# Design review: an antibody Fv against a C2 domain-containing protein

The starting design is an antibody Fv modelled against a eukaryotic C2 domain-containing protein, with both VH and VL meeting the target.

Target sequence: MTRGKLEVHIVEGKDIKDTDVIGKGDPYVELWLDNDSSKHKTDTRSGTATPVWDKFFHYFVNDNKVLNLRVLDEDVGADEEIGVAKISLDQVYKNEYIDQWVSLPDAKVSGTCNGQVRVILEFWPTS

Starting design: VH: QVQLVQSGAEVKKPGASVKVSCKAFGYIFTIFDIHWVRQAPGQGLEWVGWINPYDGDTNYAQKFQGRVTMTRDTSISTAYMELSRLRSDDTAVYYCARSGIRFKAFSIWGQGTMVTVSS VL: DIQMTQSPSSVSASVGDRVTIACRASESIDNYLNWYQQRPGKAPQLLIYAASFLYSGVPSRFSGSGSGTDFTLTINSLQPEDFATYYCQQSYSSSFTFGGGTKLEIK

This is the structural model for those sequences.
């Protein structure tokens, strides 16, 4: 039984794929737990493959298993998905802290990585 | 079950040194910083410094620079604070505490070690 | 160093009263302000972190508020076990500092 507060720090990205033909991408990050519809997002970072978002979020968790992380490229028309990572919460529940780079697999091309995002998690368990 | 257990009380003469230990239980010792905080009799709390148990990096309050040394032994999950050139006004209870990462709040405290400095 | 000023230095109140303790920082510390309770002869215990988040196991009659330089700890419906000294602590700078403490005595 894992209950408590999950602190989430979306630090930065690297090698973020540019889906805009004209210029460098405007990447931002969406987050949600498991299958929940409630999402948080960062600001966009125009024209960079190495964005620094440095944004903090928190969730109150009750046996949640996965933090979902989607990176999108903000565009005038429709935003394009760069990739989605699923971060298992098992290790942060065990160790109370994780600092890791997560890879963004391409949704269409198996085995292709569209960049990475540095995510820091800290878990404050309920007594 | 997460807890910090400190070494026993010490009585020292002025000019001596004291080394207090703080053993961690119930969590991975190298993940969180260990802080030292002291409290003179009838007085408030005073931050002494911290050590990062992973790499041994330290940061000391200016008041204690040159007199305090913080170390750790990761094989036994133990942090140490050594205070040298003791004076009577170093008489205090010395606590270790584990801090969180983002807000650095001290969520887990040791029971305290009384250090008495008298001539 | 960032100076932390607590007021009052002591307060006497009855069971059931509402008590407010203030903490002021000499410069902005955003919400990097933590509150501790220390009962006589015991180690301090965390009550509130990040100005307003109640630590696990702490009764809901405790609350914290503020940001920047001015912070408040409030105890609603004071209980006999709340007799203790309360400290604020900033964690904004690399050199941590505590307030001078507020001793709460129950009439």
């Amino acid at each position: 039984m894992t209950r408590g507060k999950l602190e989430v720090h979306i630090v930065e990205g690297k090698d973020i794929k540019d889906t805009d033909v004209i210029g460098k991408g405007d990447p931002y990050v969406e987050l949600w737990l498991d299958n929940d519809s409630s999402k948080h997002k960062t600001d966009t970072r125009s024209g960079t493959a190495t964005p620094v978002w440095d944004k903090f979020f928190h969730y109150f968790v009750n046996d949640n298993k996965v933090l979902n992380l989607r990176v999108l490229d903000e565009d005038v028309g429709a935003d394009e998905e760069i990739g989605v990572a699923k971060i298992s919460l098992d290790q942060v529940y065990k160790n109370e802290y994780i600092d890791q780079w997560v890879s963004l697999p391409d949704a269409k091309v198996s085995g292709t990585c569209n960049g990475q995002v540095r995510v820091i998690l800290e878990f404050w368990p309920t007594s | 079950q997460v807890q910090l257990v400190q070494s026993g009380a010490e009585v020292k003469k002025p000019g001596a040194s004291v080394k207090v230990s703080c053993k961690a239980f119930g969590y991975i010792f190298t993940i969180f910083d260990i802080h030292w905080v002291r409290q003179a009799p009838g007085q408030g709390l005073e931050w002494v410094g911290w050590i990062n148990p992973y790499d041994g990096d330290t940061n000391y309050a200016q008041k204690f620079q040159g007199r305090v040394t913080m170390t750790r032994d990761t094989s036994i999950s133990t942090a140490y604070m050594e205070l040298s050139r003791l004076r009577s006004d170093d008489t205090a209870v010395y606590y270790c505490a584990r801090s969180g990462i983002r807000f650095k709040a001290f969520s887990i405290w040791g029971q305290g070690t009384m250090v008495t400095v008298s001539s | 160093d960032i100076q932390m000023t607590q007021s009052p230095s002591s307060v006497s109140a009855s069971v059931g009263d509402r008590v407010t303790i203030a903490c002021r920082a000499s410069e902005s510390i955003d919400n990097y302000l933590n509150w501790y309770q220390q009962r006589p002869g015991k180690a301090p215990q965390l009550l509130i972190y990040a100005a307003s988040f109640l630590y696990s196991g702490v009764p809901s009659r405790f609350s914290g508020s503020g940001s920047g330089t001015d912070f408040t700890l409030t105890i609603n419906s004071l209980q006999p076990e709340d007799f203790a000294t309360y400290y604020c602590q900033q964690s904004y700078s690399s050199s941590f500092t505590f307030g001078g403490g507020t001793k709460l005595e129950i009439k």

Every structure and outcome here is predicted, and none has been measured. Numbering runs sequentially along each chain, with no antibody scheme applied. Binder residues are labelled VH or VL, and unlabelled residues are the target's.

In CDR-H1, VH I28 rests against N95, VH I31 against Y97, and VH F32 against E96 and Y97. In CDR-H3, VH R98 forms a salt bridge with E96, and VH R102 forms one with E7 while touching F56. VH I101 lies against Y97 and E122, and the backbones of VH I101 and VH R102 hydrogen-bond to E122. VL Y49 and VL Y55 meet W124, VL F53 meets K5 and H58, and VL S56 reaches the terminal T126 and S127.

Each variant is made from the best design so far, called the parent, and compared with it.

## 1. VH F32R

VH F32R, in CDR-H1, comes out far behind the parent in the prediction. The phenylalanine lies against E96 and Y97, whereas the arginine variant cannot be placed reliably on the target. A positive charge might seem suited to E96, but it probably cannot replace the ring's flat, nonpolar surface.

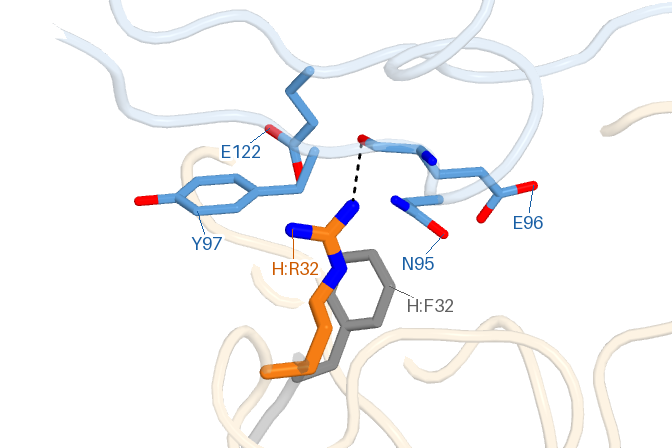
VH F32R near N95, E96, Y97 and E122, with the old side chain gray, the new one orange and target residues blue. Only one of the repeated predictions is pictured each time, with dashes for its possible hydrogen bonds; the text goes by what most predictions agree on, which may be fewer bonds.

## 2. VH I101R

The prediction puts VH I101R, in CDR-H3, behind the parent. Isoleucine contacts Y97 and E122, and its backbone bonds to E122. Arginine yields no trustworthy model of the complex, so its contacts are unknown. A compact hydrophobic group may fit beside Y97 better than a long, charged one.

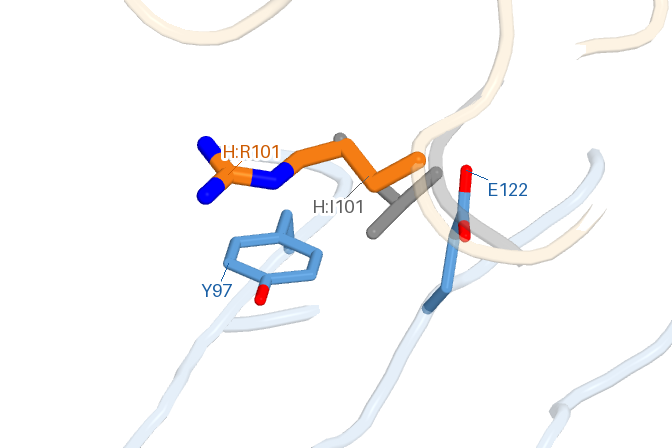
VH I101R with target Y97 and E122.

## 3. VH S107A

With VH S107A in CDR-H3, the design falls far behind in the prediction. Serine only grazes W124, yet the alanine variant has no dependable placement. So light a contact does not explain the loss, although the hydroxyl might help hold the loop in shape.

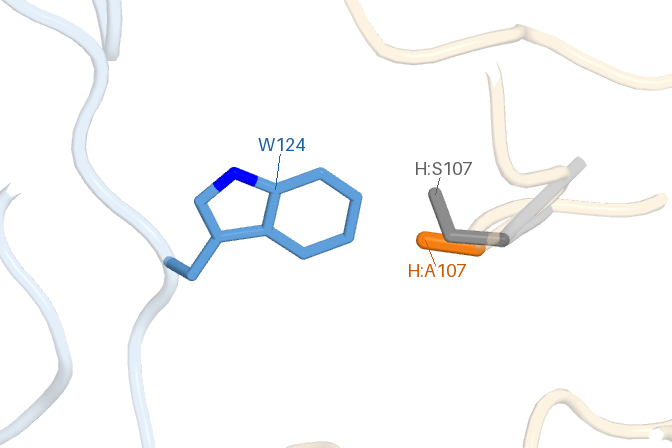
VH S107A beside target W124.

## 4. VH R102M

VH R102M, in CDR-H3, comes out ahead in the prediction and becomes the parent. Methionine gives up the salt bridge to E7 but keeps the F56 contact and the backbone bond to E122, and it settles against E7, V8, H9, I120 and E122. A flexible, uncharged side chain appears to suit this partly nonpolar strand surface better than an ion pair does.

Nearby, VH F103 gains a backbone bond to E122, and both it and VH A105 now contact W124. VH I101 stops packing against E122, and VL S56 lets go of T126 and S127.

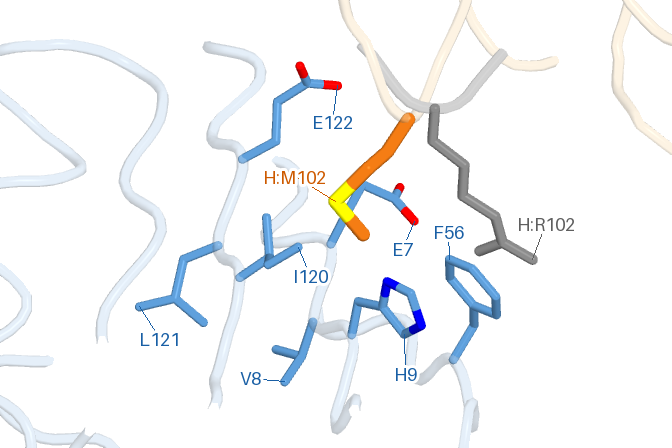
VH R102M among target E7, V8, H9, F56, I120, L121 and E122.

## 5. VL L54Y

In CDR-L2, VL L54Y leaves the design behind the parent in the prediction. Leucine lies against S127 and shares a backbone hydrogen bond with it, while tyrosine merely brushes K5. VL Y49 loses its bond to the W124 backbone, and VH F103 trades its E122 bond and W124 contact for F56 and H58. VH M102 gains L121, but the bulky ring seems to shift the Fv away from useful hydrogen bonds.

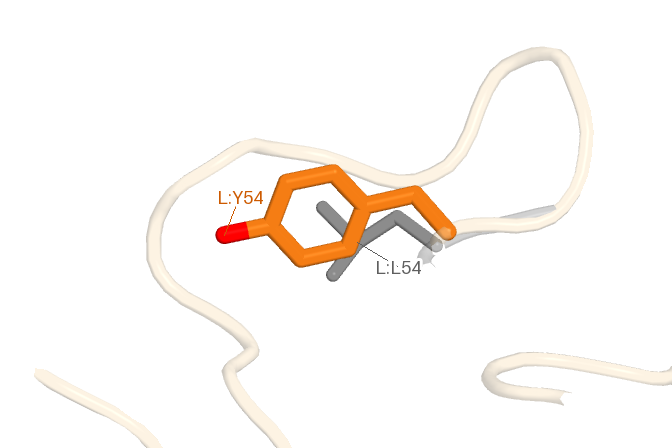
VL L54Y, with the old binder laid onto the new pose and no target residue near enough to draw.

## 6. VH I31F and VL L54A

Together, VH I31F in CDR-H1 and VL L54A in CDR-L2 come out ahead in the prediction, and both are carried forward. VH F31 keeps the isoleucine's contact with Y97 and extends to the helical N95, while VH F32 loses Y97. VL A54 retains the backbone bond to S127 without the leucine's packing. The ring's longer reach is a plausible benefit, but this variant cannot separate the effects of the mutations.

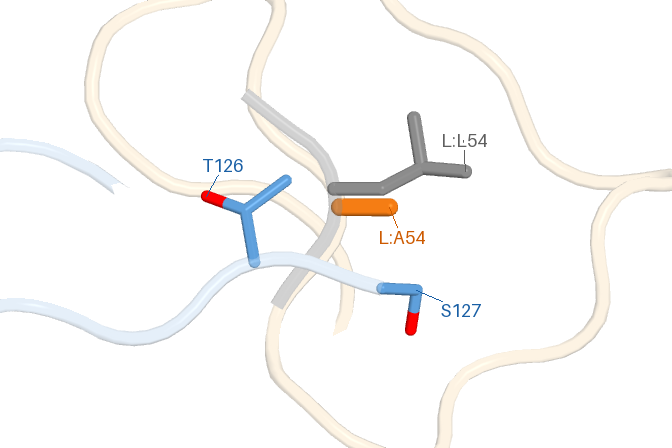
VL L54A with target T126 and S127.

## 7. VH F31I and VH I101L

Pairing the reversion VH F31I with VH I101L puts the design far behind in the prediction. VH I31 keeps Y97 but loses N95. VH L101 preserves the Y97 contact and the backbone bond, and adds packing against E122. Its neighbour VH M102, however, loses H9, F56 and I120, while VH F103 picks up K5. The cost could come from the missing ring, from altered branching that displaces CDR-H3, or from both.

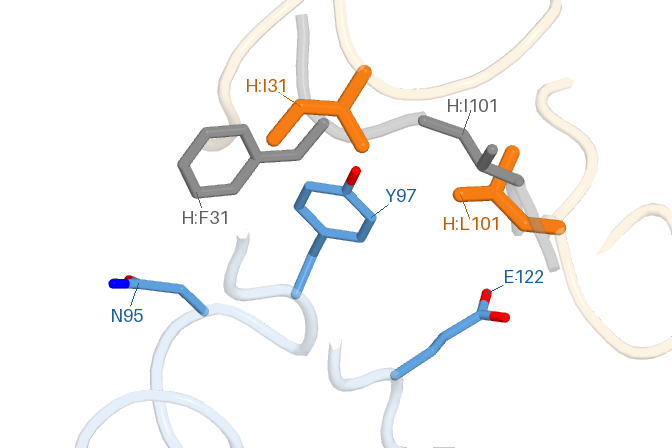
VH I101L and VH F31I with target N95, Y97 and E122.

## 8. VH D33N

The CDR-H1 mutation VH D33N moves ahead in the prediction and joins the parent. Neither aspartate nor asparagine has a persistent contact with the target. Elsewhere, VH I28 gains contact with N95, and VL S56 forms a backbone bond with P125. The benefit is probably indirect: removing a negative charge may settle the loop or ease the approach to a surface bearing E96 and E122.

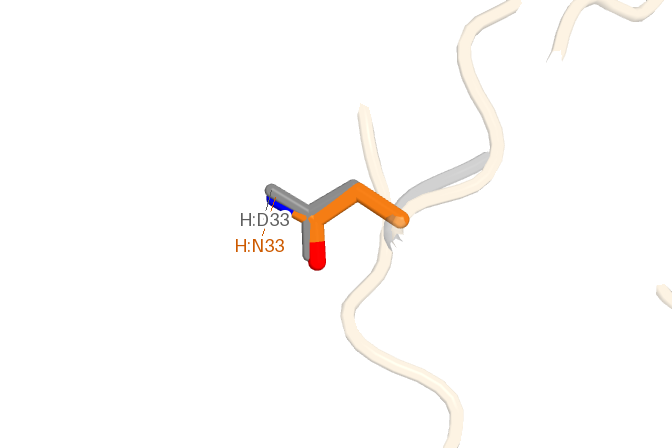
VH D33N, with no target residue close enough to show.

## 9. VL N31Y

VL N31Y, in CDR-L1, comes out about level in the prediction, so the parent stays. Asparagine skims K5, and tyrosine skims K5 and H58. The position seems too peripheral for a larger side chain to bury useful surface.

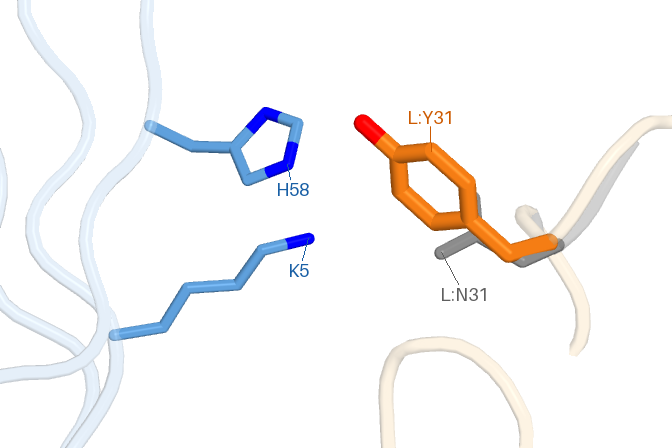
VL N31Y near target K5 and H58.

## 10. VH F32L

The VH F32L variant trails the parent in the prediction. Phenylalanine presses against E96, but leucine makes only glancing contact with E96 and Y97, and the bond between VL S56 and P125 disappears. Since arginine also loses here, the position appears to need the ring's size and shape, beyond simple hydrophobicity.

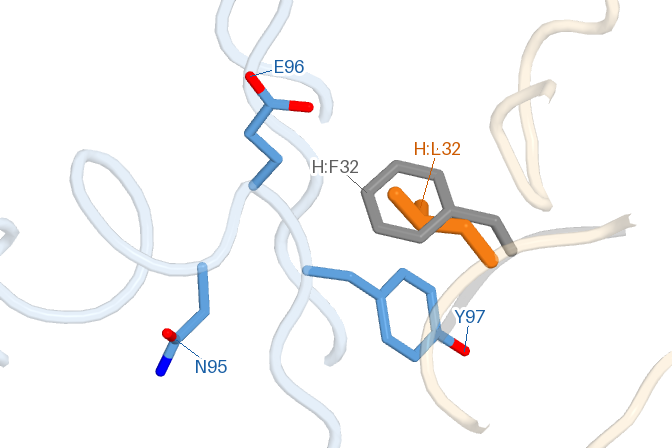
VH F32L with target N95, E96 and Y97.

## 11. VH G100A

VH G100A, in CDR-H3, lands far behind in the prediction. Glycine lightly touches E122 and W124. Alanine contacts W124 more firmly, but VH I28 loses N95 and VH M102 loses L121. The added methyl may act as a wedge, or it may disfavor a backbone conformation that glycine adopts easily.

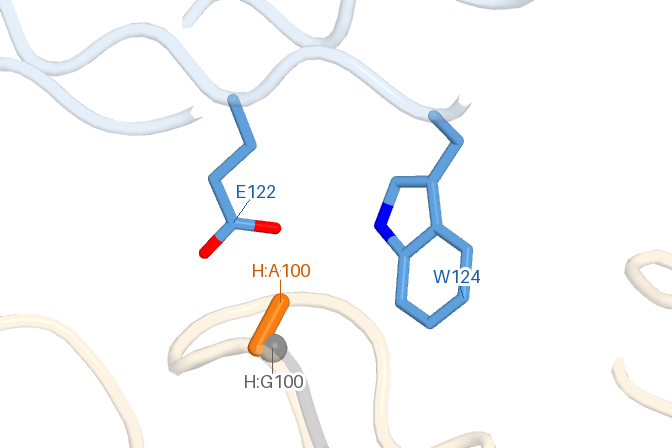
VH G100A beside target E122 and W124.

## 12. VH F31V

On its own, VH F31V comes out far behind in the prediction. Valine keeps Y97 but no longer reaches N95, which VH I28 also loses. VL Y49 and VL S56 both lose contacts with P125. New contacts from VH F32 to Y97 and from VH F103 to K5 and E7 apparently do not compensate. This isolates the position and suggests that a ring spanning N95 and Y97 serves better than a short, branched side chain.

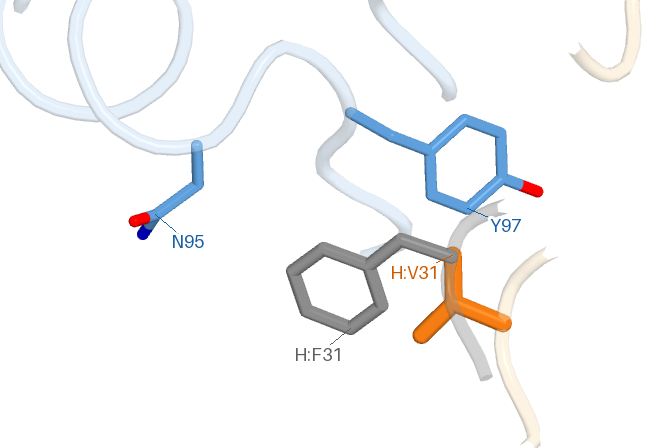
VH F31V with target N95 and Y97.

## 13. VH F103S

The prediction has VH F103S, in CDR-H3, roughly even with the parent, and it is not kept. Serine preserves the backbone bond to E122 and the contact with W124, and adds a hydrogen bond to E7. Either the backbone does most of the work here, or the new bond offsets the lost ring.

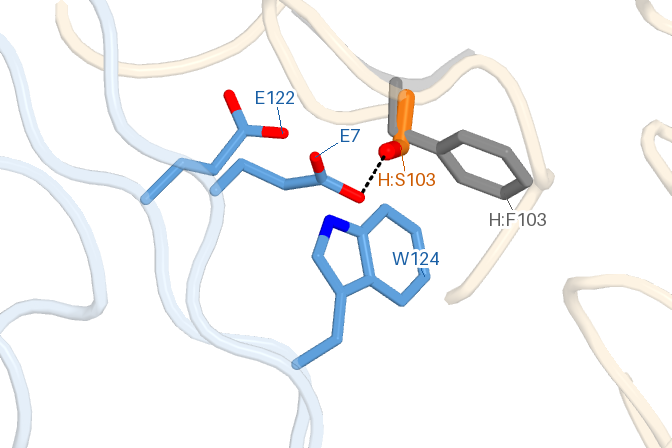
VH F103S with target E7, E122 and W124.

## 14. VL Y49G

The framework mutation VL Y49G comes out behind in the prediction. Tyrosine lies against K5, W124 and P125, and hydrogen-bonds to T126 and the backbones of W124 and P125. Glycine retains only a faint touch on W124. VH F103 gains K5 and VL F53 gains T126, but these seem poor substitutes for a side chain offering both a ring and a hydroxyl.

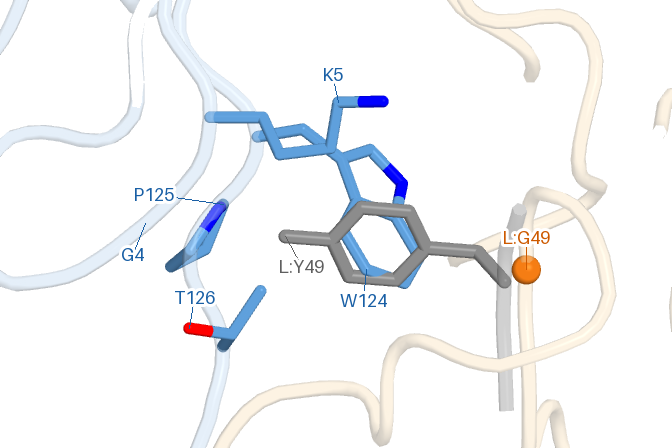
VL Y49G with target G4, K5, W124, P125 and T126.

## The final design and what the target wants

The best design is variant 8, which carries VH I31F, VH D33N, VH R102M and VL L54A. It comes out far ahead of the start in the prediction, and its interface is modelled with confidence.

Final design: VH: QVQLVQSGAEVKKPGASVKVSCKAFGYIFTFFNIHWVRQAPGQGLEWVGWINPYDGDTNYAQKFQGRVTMTRDTSISTAYMELSRLRSDDTAVYYCARSGIMFKAFSIWGQGTMVTVSS VL: DIQMTQSPSSVSASVGDRVTIACRASESIDNYLNWYQQRPGKAPQLLIYAASFAYSGVPSRFSGSGSGTDFTLTINSLQPEDFATYYCQQSYSSSFTFGGGTKLEIK

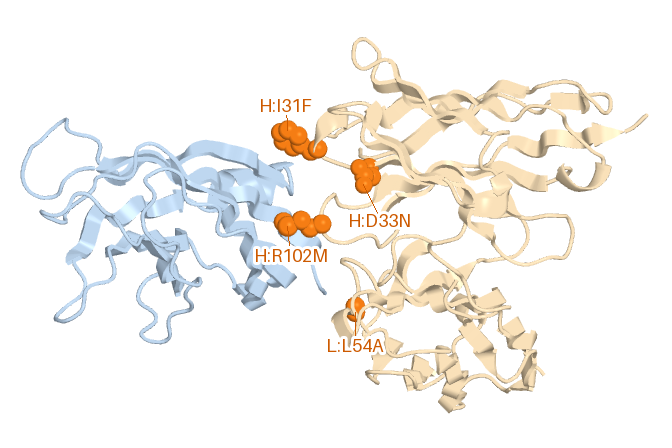
The final complex, with the target pale blue, the binder pale orange and side chains that differ from the start as orange spheres.

Around N95, E96 and Y97, the predictions favor aromatic rings at VH 31 and VH 32, with neutral asparagine over aspartate at VH 33. The salt bridge from VH R98 to E96 persists, though no variant tests it. On the strand surface around H9, F56 and I120, they favor flexible, hydrophobic methionine at VH 102, with isoleucine at VH 101 and the CDR-H3 backbone bonded to E122. Beside W124, they favor keeping glycine at VH 100 and serine at VH 107.

From W124 to S127, the favored interface uses tyrosine at VL 49 and backbone hydrogen bonds from VL 54 through VL 58, with alanine sufficient to keep the bond at VL 54. VL 31 and VH 103 tolerate the substitutions tried.

The predictions argue against arginine at VH 32, VH 101 or VH 102 despite the nearby glutamates, against aliphatic replacements for the CDR-H1 phenylalanines, and against a bulky ring at VL 54. Lightly contacting CDR-H3 residues also deserve caution, since even alanine at VH 100 or VH 107 carries a large predicted cost.